# Nanobody design against a Microbacterium antibiotic biosynthesis monooxygenase

The target is an antibiotic biosynthesis monooxygenase from Microbacterium sp. JB110, possibly just one domain of it. The binder, a 125-residue nanobody, addresses a site made of helices, strands and a loop. All structures and binding effects described here come from computation rather than experiment.

Target sequence: MLAITTRRPSSLAGCATRRDAAMADHGTAGVLTAVVTMTVKPDREEDYLAFVTGVMETVHREEPDVLLYVMHRHPQLPHTFVWVERYASRAALEAHSGSVHMAAAFQELPQFLTAPPEILELEQSLPA

Starting nanobody: QVQLVETGGGLVQTGGSLRLSCKASGRTSSIYVMGWFRQAPGKERDFVAKIYVPYNWPTYADSVKGRFTISRDNASNMVYLLMNNLKPEDTAVYYCAASRRQRSDLDDPEEYDYWGQGTQVTVSS

In silico complex, binder last:
Amino acid sequence: MLAITTRRPSSLAGCATRRDAAMADHGTAGVLTAVVTMTVKPDREEDYLAFVTGVMETVHREEPDVLLYVMHRHPQLPHTFVWVERYASRAALEAHSGSVHMAAAFQELPQFLTAPPEILELEQSLPA
Amino acid sequence: QVQLVETGGGLVQTGGSLRLSCKASGRTSSIYVMGWFRQAPGKERDFVAKIYVPYNWPTYADSVKGRFTISRDNASNMVYLLMNNLKPEDTAVYYCAASRRQRSDLDDPEEYDYWGQGTQVTVSS
Repeated sequence: MLAITTRRPSSLAGCATRRDAAMADHGTAGVLTAVVTMTVKPDREEDYLAFVTGVMETVHREEPDVLLYVMHRHPQLPHTFVWVERYASRAALEAHSGSVHMAAAFQELPQFLTAPPEILELEQSLPA
Repeated sequence: QVQLVETGGGLVQTGGSLRLSCKASGRTSSIYVMGWFRQAPGKERDFVAKIYVPYNWPTYADSVKGRFTISRDNASNMVYLLMNNLKPEDTAVYYCAASRRQRSDLDDPEEYDYWGQGTQVTVSS
């Protein structure tokens, strides 16, 4: 009979006493927007839509600092899709781009696309 | 901080081949694009080739398309430029460059924040 007792360190009294008290109404000042255009191979469009639906659901579930992550069909160009993405901060964008689930998705995307995604990164210049 | 170190430059005859290598080290996890630029004497720095790191997707300047191949070793942050059928007009200092910016206009050197020190390629007749 073996009883092994493991003591985990208690989650400690926070030591983040250097928390900046800079009273900033900057909740939207660090927000980043990306507009991403993807041109899809015509014979792969249904597979693309199924694939990116799974990606979108994972992002919505796992990334609370991704404020918006939605796809739209381009109104004029065939097989062309436009994503509008908003991130709470530069750190949120980097965490999204570096996540395990996005790394996997990025490896699969070229099979559906005719060209690399076109990305327009926007920084909010005025408070919302 | 990202450090880029190029190797593989040298002297080669017209029609010959060289392979350039670039090793990225430091905080490399969010590099979006790595690429090669070149600068001939008296000229501005010109785009040669780039690879979109997350997609492993190469693109090329028209002047080198079909002759040069950019590739990346996914595990090591090494980028290679295989240069075939070299011509005297390919003579230049070749620079490795990297950017974290997720943008569509990455043929412009101003979009790259990290640069190697360059390696000379000389193509003789």

Numbering runs sequentially along each chain, not by an antibody scheme. The site includes the target's helical Phe106 and Pro110, its Leu113–Pro117 loop, and the strand bearing Glu118 and Ile119. Each variant mutates the incumbent, the best nanobody so far, and is compared with it.

## 1. P54S and Y55M

In CDR2, Pro54 rests against the target's Phe106, and Tyr55 against its Phe106 and Pro117. Mutating both gives a poorer predicted binder, with no reliable pose. Trading two rings for a small polar side chain and a flexible one may loosen this hydrophobic contact, but their effects cannot be separated.

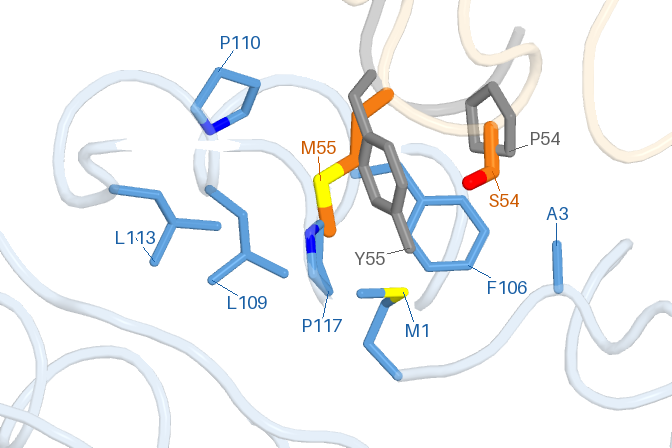
P54S and Y55M near the target's Phe106 and Pro117, with old side chains gray, new ones orange and target residues blue. Throughout, dashed lines are the polar contacts of just the one model drawn; some don't hold up in repeat predictions, and the text doesn't count them.

## 2. Y32L and M34V

Tyr32 in CDR1 lies against the target's Ile119, while Met34 has no steady target contact. The result is a large predicted loss, and the nanobody cannot be placed with confidence. Leucine may cover Ile119 less well, or valine may alter the loop's support.

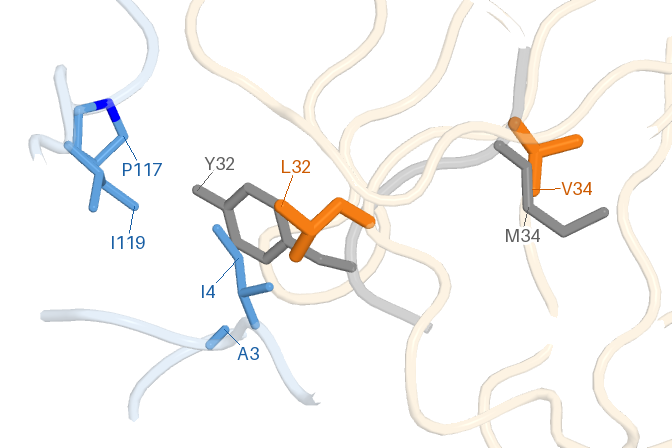
Y32L and M34V, with the target's Pro117 and Ile119.

## 3. Y55T and T59L

Tyr55 contacts the target's Phe106 and Pro117, and Thr59 only grazes its Pro116. This variant is a much poorer predicted binder, and its pose is uncertain. Threonine's hydroxyl may be a poor match for the nonpolar patch, though T59L could also contribute.

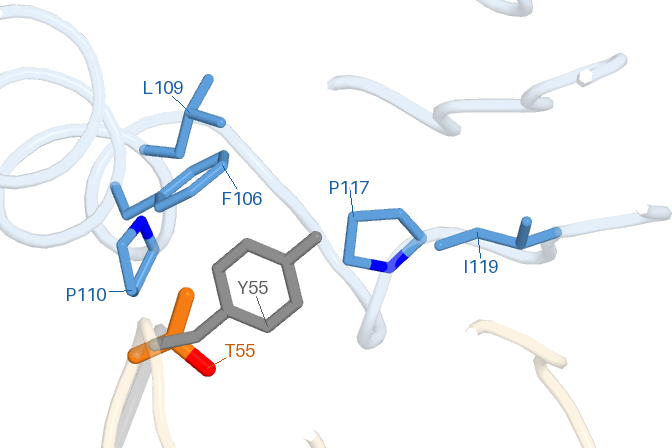
Y55T near the target's Phe106 and Pro117, with the variant laid onto the earlier design's pose.

## 4. S104T

Ser104 in CDR3 touches the target's Glu118 and makes a backbone-to-backbone hydrogen bond with its Ile119. Adding a methyl group brings a predicted loss, so the starting design remains the incumbent. No dependable pose emerges, but branching so close to the backbone could crowd the target strand.

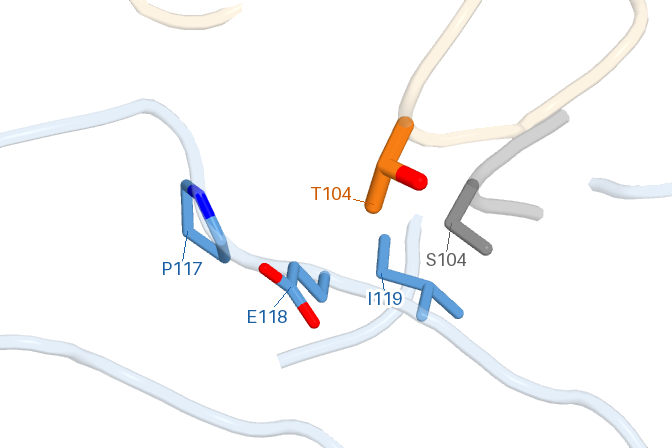
S104T beside the target's Pro117, Glu118 and Ile119.

## 5. Y55V and D108E

Tyr55 sits against the target's Phe106 and Pro117, whereas Asp108 in CDR3 makes no lasting contact. Together the mutations yield a better predicted binder, which becomes the incumbent.

Val55 keeps both contacts and adds the target's Leu109, while Glu108 stays off the interface. The pose shifts. The binder's Ser29 now hydrogen-bonds to the target's Arg90, which the binder's Arg27 also touches despite their like charges. The binder's Gln102 loses its hydrogen bond to the target's Ser97, and Ser104 loses its strand contacts. A compact, nonpolar valine plausibly fits better than tyrosine, methionine or threonine, although no variant changes position 55 alone.

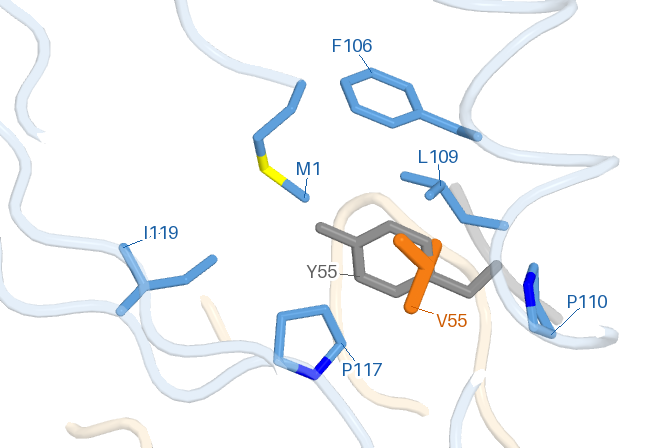
Y55V among the target's Phe106, Leu109, Pro110 and Pro117.

## 6. Y32L

In the incumbent's pose, Tyr32 contacts the target's Ile119 and Glu121 and hydrogen-bonds to the latter. Leucine here causes a large predicted loss on its own, leaving no credible pose. It lacks both the flat ring and the hydroxyl, which probably suit this pairing of a hydrophobic and an acidic residue.

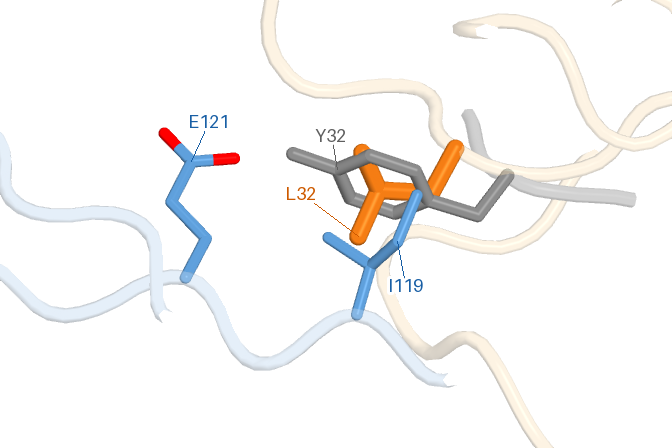
Y32L next to the target's Ile119 and Glu121.

## 7. V53I

Val53 in CDR2 only brushes the target's Ile119. The mutation is a predicted gain and is carried forward. Ile53 makes equally little contact, but the binder's Gln102 acquires a hydrogen bond to the backbone of Ile119. The extra carbon may help position neighboring loops, since its own contacts do not explain the result.

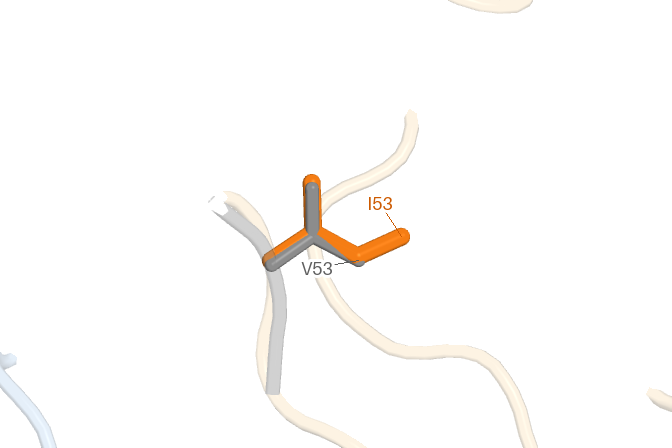
V53I, with no target residue close enough to be drawn.

## 8. R27H and Y32F

Arg27 lies against the target's like-charged Arg90, and Tyr32 engages its Ile119 and Glu121. A much poorer predicted binder results, with an unresolved pose. Histidine should ease the charge repulsion, but phenylalanine cannot hydrogen-bond to Glu121. Either that missing bond or the loss of Arg27's reach could be responsible.

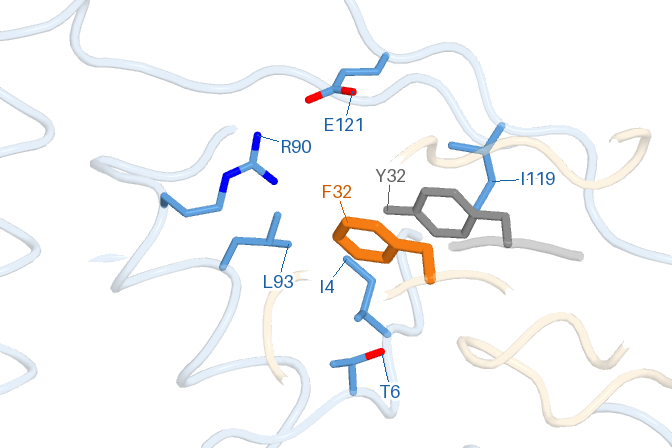
Y32F, with the target's Arg90, Leu93, Ile119 and Glu121.

## 9. S29G and I53V

Ser29 in CDR1 hydrogen-bonds to the target's Arg90 and Glu94 and sits against the latter, while Ile53 is at the fringe of its Ile119. The predicted loss is large, and the placement is unreliable. Glycine removes the helix-facing side chain and may make CDR1 floppier, but the variant also reverses the favorable V53I.

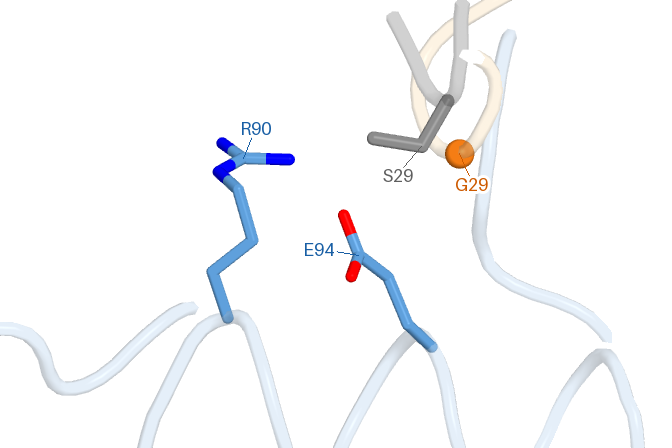
S29G beside the target's Arg90 and Glu94.

## 10. S30G and I53V

Ser30 makes glancing contact with the target's Arg90 and Glu121, as Ile53 does with its Ile119. This pair produces a large predicted loss.

Gly30 still skims Glu121 and Val53 skims Ile119, but the pose moves. The binder's Arg27 leaves Arg90, and its Gln102 loses a hydrogen bond to the backbone of the target's Pro117. Its Asn74 gains one to the backbone of the target's Ser97. These peripheral mutations may act through loop shape, and neither can be singled out.

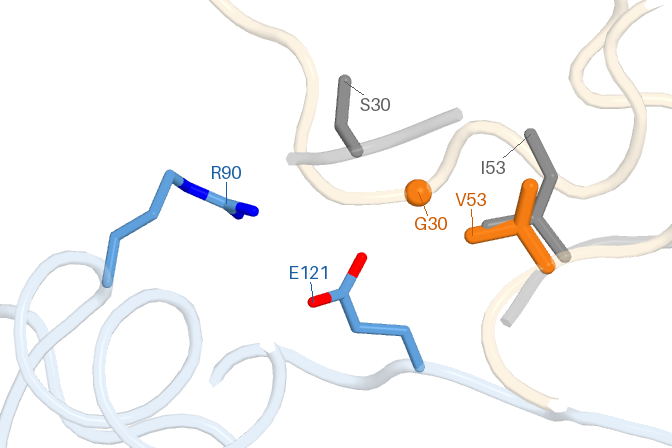
S30G and I53V, with the target's Arg90 and Glu121.

## 11. P54L

Pro54 touches the target's Phe106. With leucine in its place, the nanobody is a better predicted binder and takes over as incumbent.

Leu54 keeps the Phe106 contact. The binder's Gln102 exchanges its earlier hydrogen bond to the target's Ile119 for a backbone-to-backbone one, and its Ser104 hydrogen-bonds to the target's Glu118. The Ser29 bond to Arg90 and the Val55 contact with Leu109 disappear. Leucine probably frees the backbone from proline's constraint while keeping the position hydrophobic, which serine in variant 1 does not.

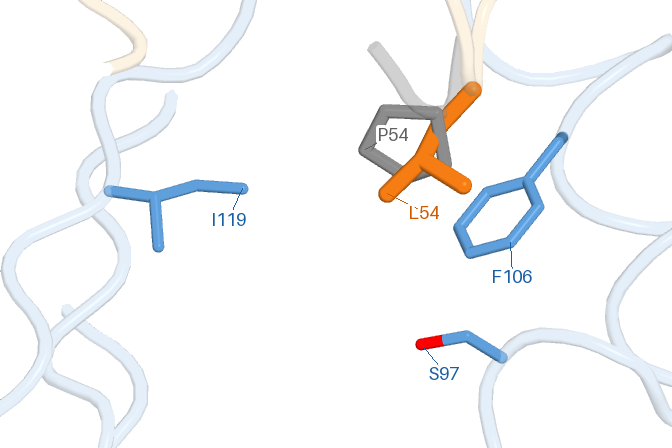
P54L with the target's Ser97, Phe106 and Ile119.

## 12. E111D

Glu111 in CDR3 has no persistent contact with the target. Predicted binding is essentially unchanged, and the incumbent keeps its glutamate. Asp111 also stays clear of the target, so shortening the side chain while preserving its charge likely matters little.

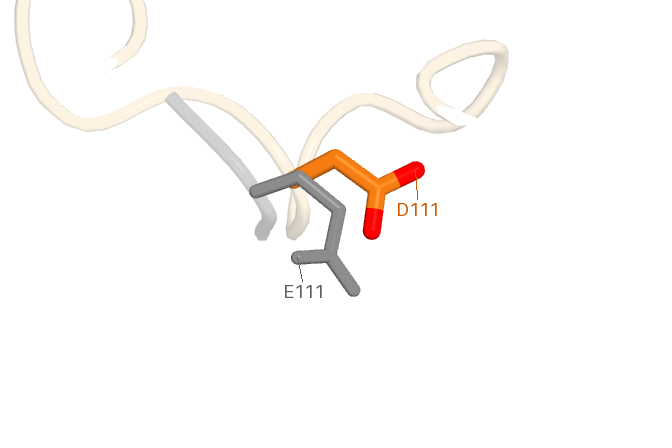
E111D, with no target residue near enough to be shown.

## 13. Y32V

Tyr32 spans the target's Ile119 and Glu121, with a hydrogen bond to the glutamate. Valine makes this a far poorer predicted binder, without a settled pose. As with leucine, a shorter aliphatic side chain seems unable to replace tyrosine's reach and polar tip.

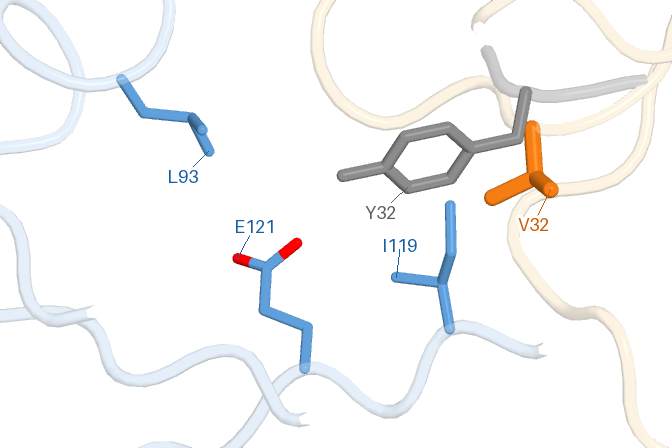
Y32V near the target's Leu93, Ile119 and Glu121.

## 14. Y32F and Y52R

Tyr32 contacts the target's Ile119 and Glu121, and Tyr52 in CDR2 leans on its Pro116. Replacing both leads to a large predicted loss.

In a shifted pose, Phe32 meets the target's Leu93 and Ser97 instead, and Arg52 hydrogen-bonds to the backbone of its Pro117. The binder's Ser29 separates from the target's Glu94, and Val55 from Pro117. The two tyrosines may together hold the nanobody in register, though their shares are unknown.

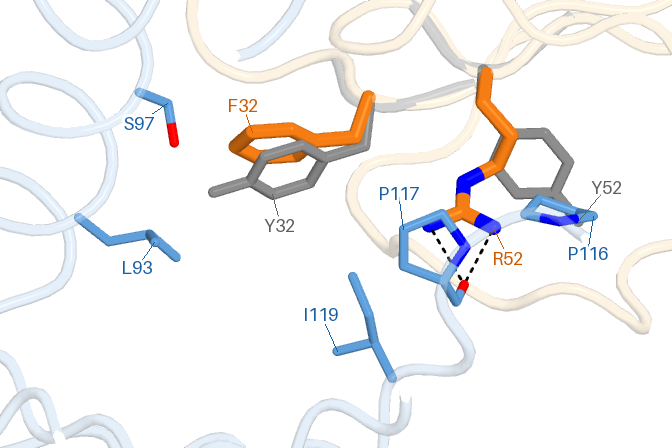
Y32F and Y52R with the target's Leu93, Ser97, Pro116, Pro117 and Ile119, the old binder laid onto the new pose.

## 15. S29K and S104R

Ser29 touches and hydrogen-bonds to the target's Glu94, and Ser104 hydrogen-bonds to its Glu118. The two mutations deliver a predicted gain, and both join the incumbent.

Lys29 stays against Glu94 without the hydrogen bond. Arg104 lies along the target's Ala115 and Glu118, forming a salt bridge and a backbone hydrogen bond with Glu118. It also hydrogen-bonds to the target's Thr39 and the backbone of its Pro116. Unlike threonine, arginine is slim near the backbone and reaches several polar partners. That network is a plausible source of the gain, but Lys29 also brings positive charge to a glutamate, and neither mutation is tested alone.

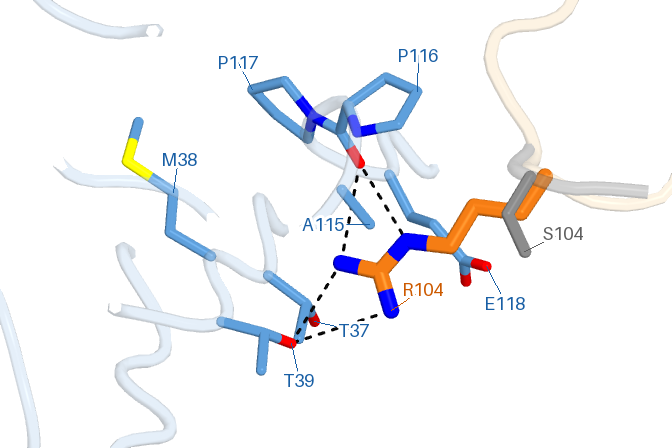
S104R among the target's Thr39, Ala115, Pro116 and Glu118.

## 16. K29F and Y32F

Lys29 rests on the target's Glu94, while Tyr32 touches its Ile119 and hydrogen-bonds to its Glu121. The variant is a poorer predicted binder and is set aside.

Both phenylalanines keep the same neighbors, but the bond to Glu121 is gone. The binder's Val55 also loses the target's Phe106, and Arg104 loses its backbone bond to Glu118. Nonpolar rings probably complement the two glutamates less well than a charge and a hydroxyl do.

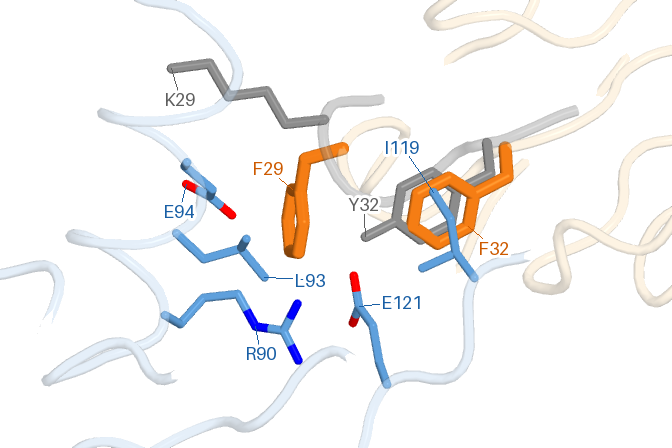
K29F and Y32F with the target's Glu94, Ile119 and Glu121.

## The best design

Variant 15 is the best overall, carrying S29K, V53I, P54L, Y55V, S104R and D108E. It is a much better predicted binder than the starting nanobody, with a confidently modelled interface.

Final sequence: QVQLVETGGGLVQTGGSLRLSCKASGRTKSIYVMGWFRQAPGKERDFVAKIYILVNWPTYADSVKGRFTISRDNASNMVYLLMNNLKPEDTAVYYCAASRRQRRDLDEPEEYDYWGQGTQVTVSS

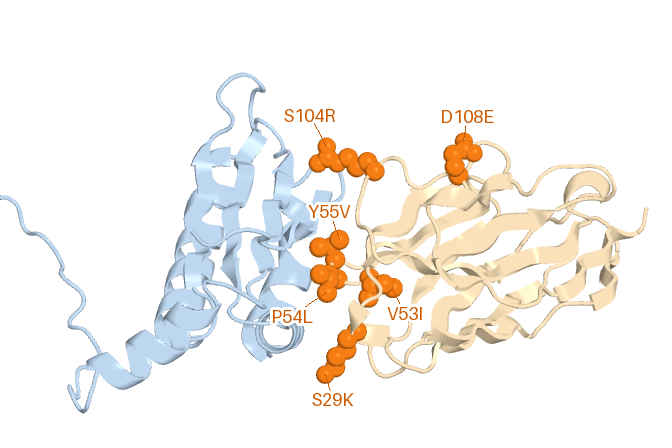
The final complex, with the target pale blue, the binder pale orange and side chains that differ from the start as orange spheres.

## What this target wants

The predictions favor hydrophobic CDR2 side chains over the target's nonpolar helix and loop. The binder's Leu54 and Val55 cover Phe106, with Val55 also reaching Pro117. Its Tyr52 meets Pro116, and its Trp57, never mutated here, spans Pro110 and Leu113–Pro116. Isoleucine is preferred to valine at binder position 53 despite little direct contact.

Around that patch, the predictions favor polar partners for the target's glutamates. The binder's Arg27 forms a salt bridge with Glu94, with Lys29 alongside, and its Arg104 pairs with Glu118. Its Gln102 hydrogen-bonds to the target backbone at Pro117 and Ile119. Position 32 calls for tyrosine, covering Ile119 while bonding to Glu121.

The clearest things to avoid are leucine or valine at binder position 32 and threonine at 104, each a predicted loss by itself. Phenylalanine at 32, glycine at 29 or 30, arginine at 52 and small polar residues at 54 or 55 also look unfavorable, though they appear only alongside other mutations.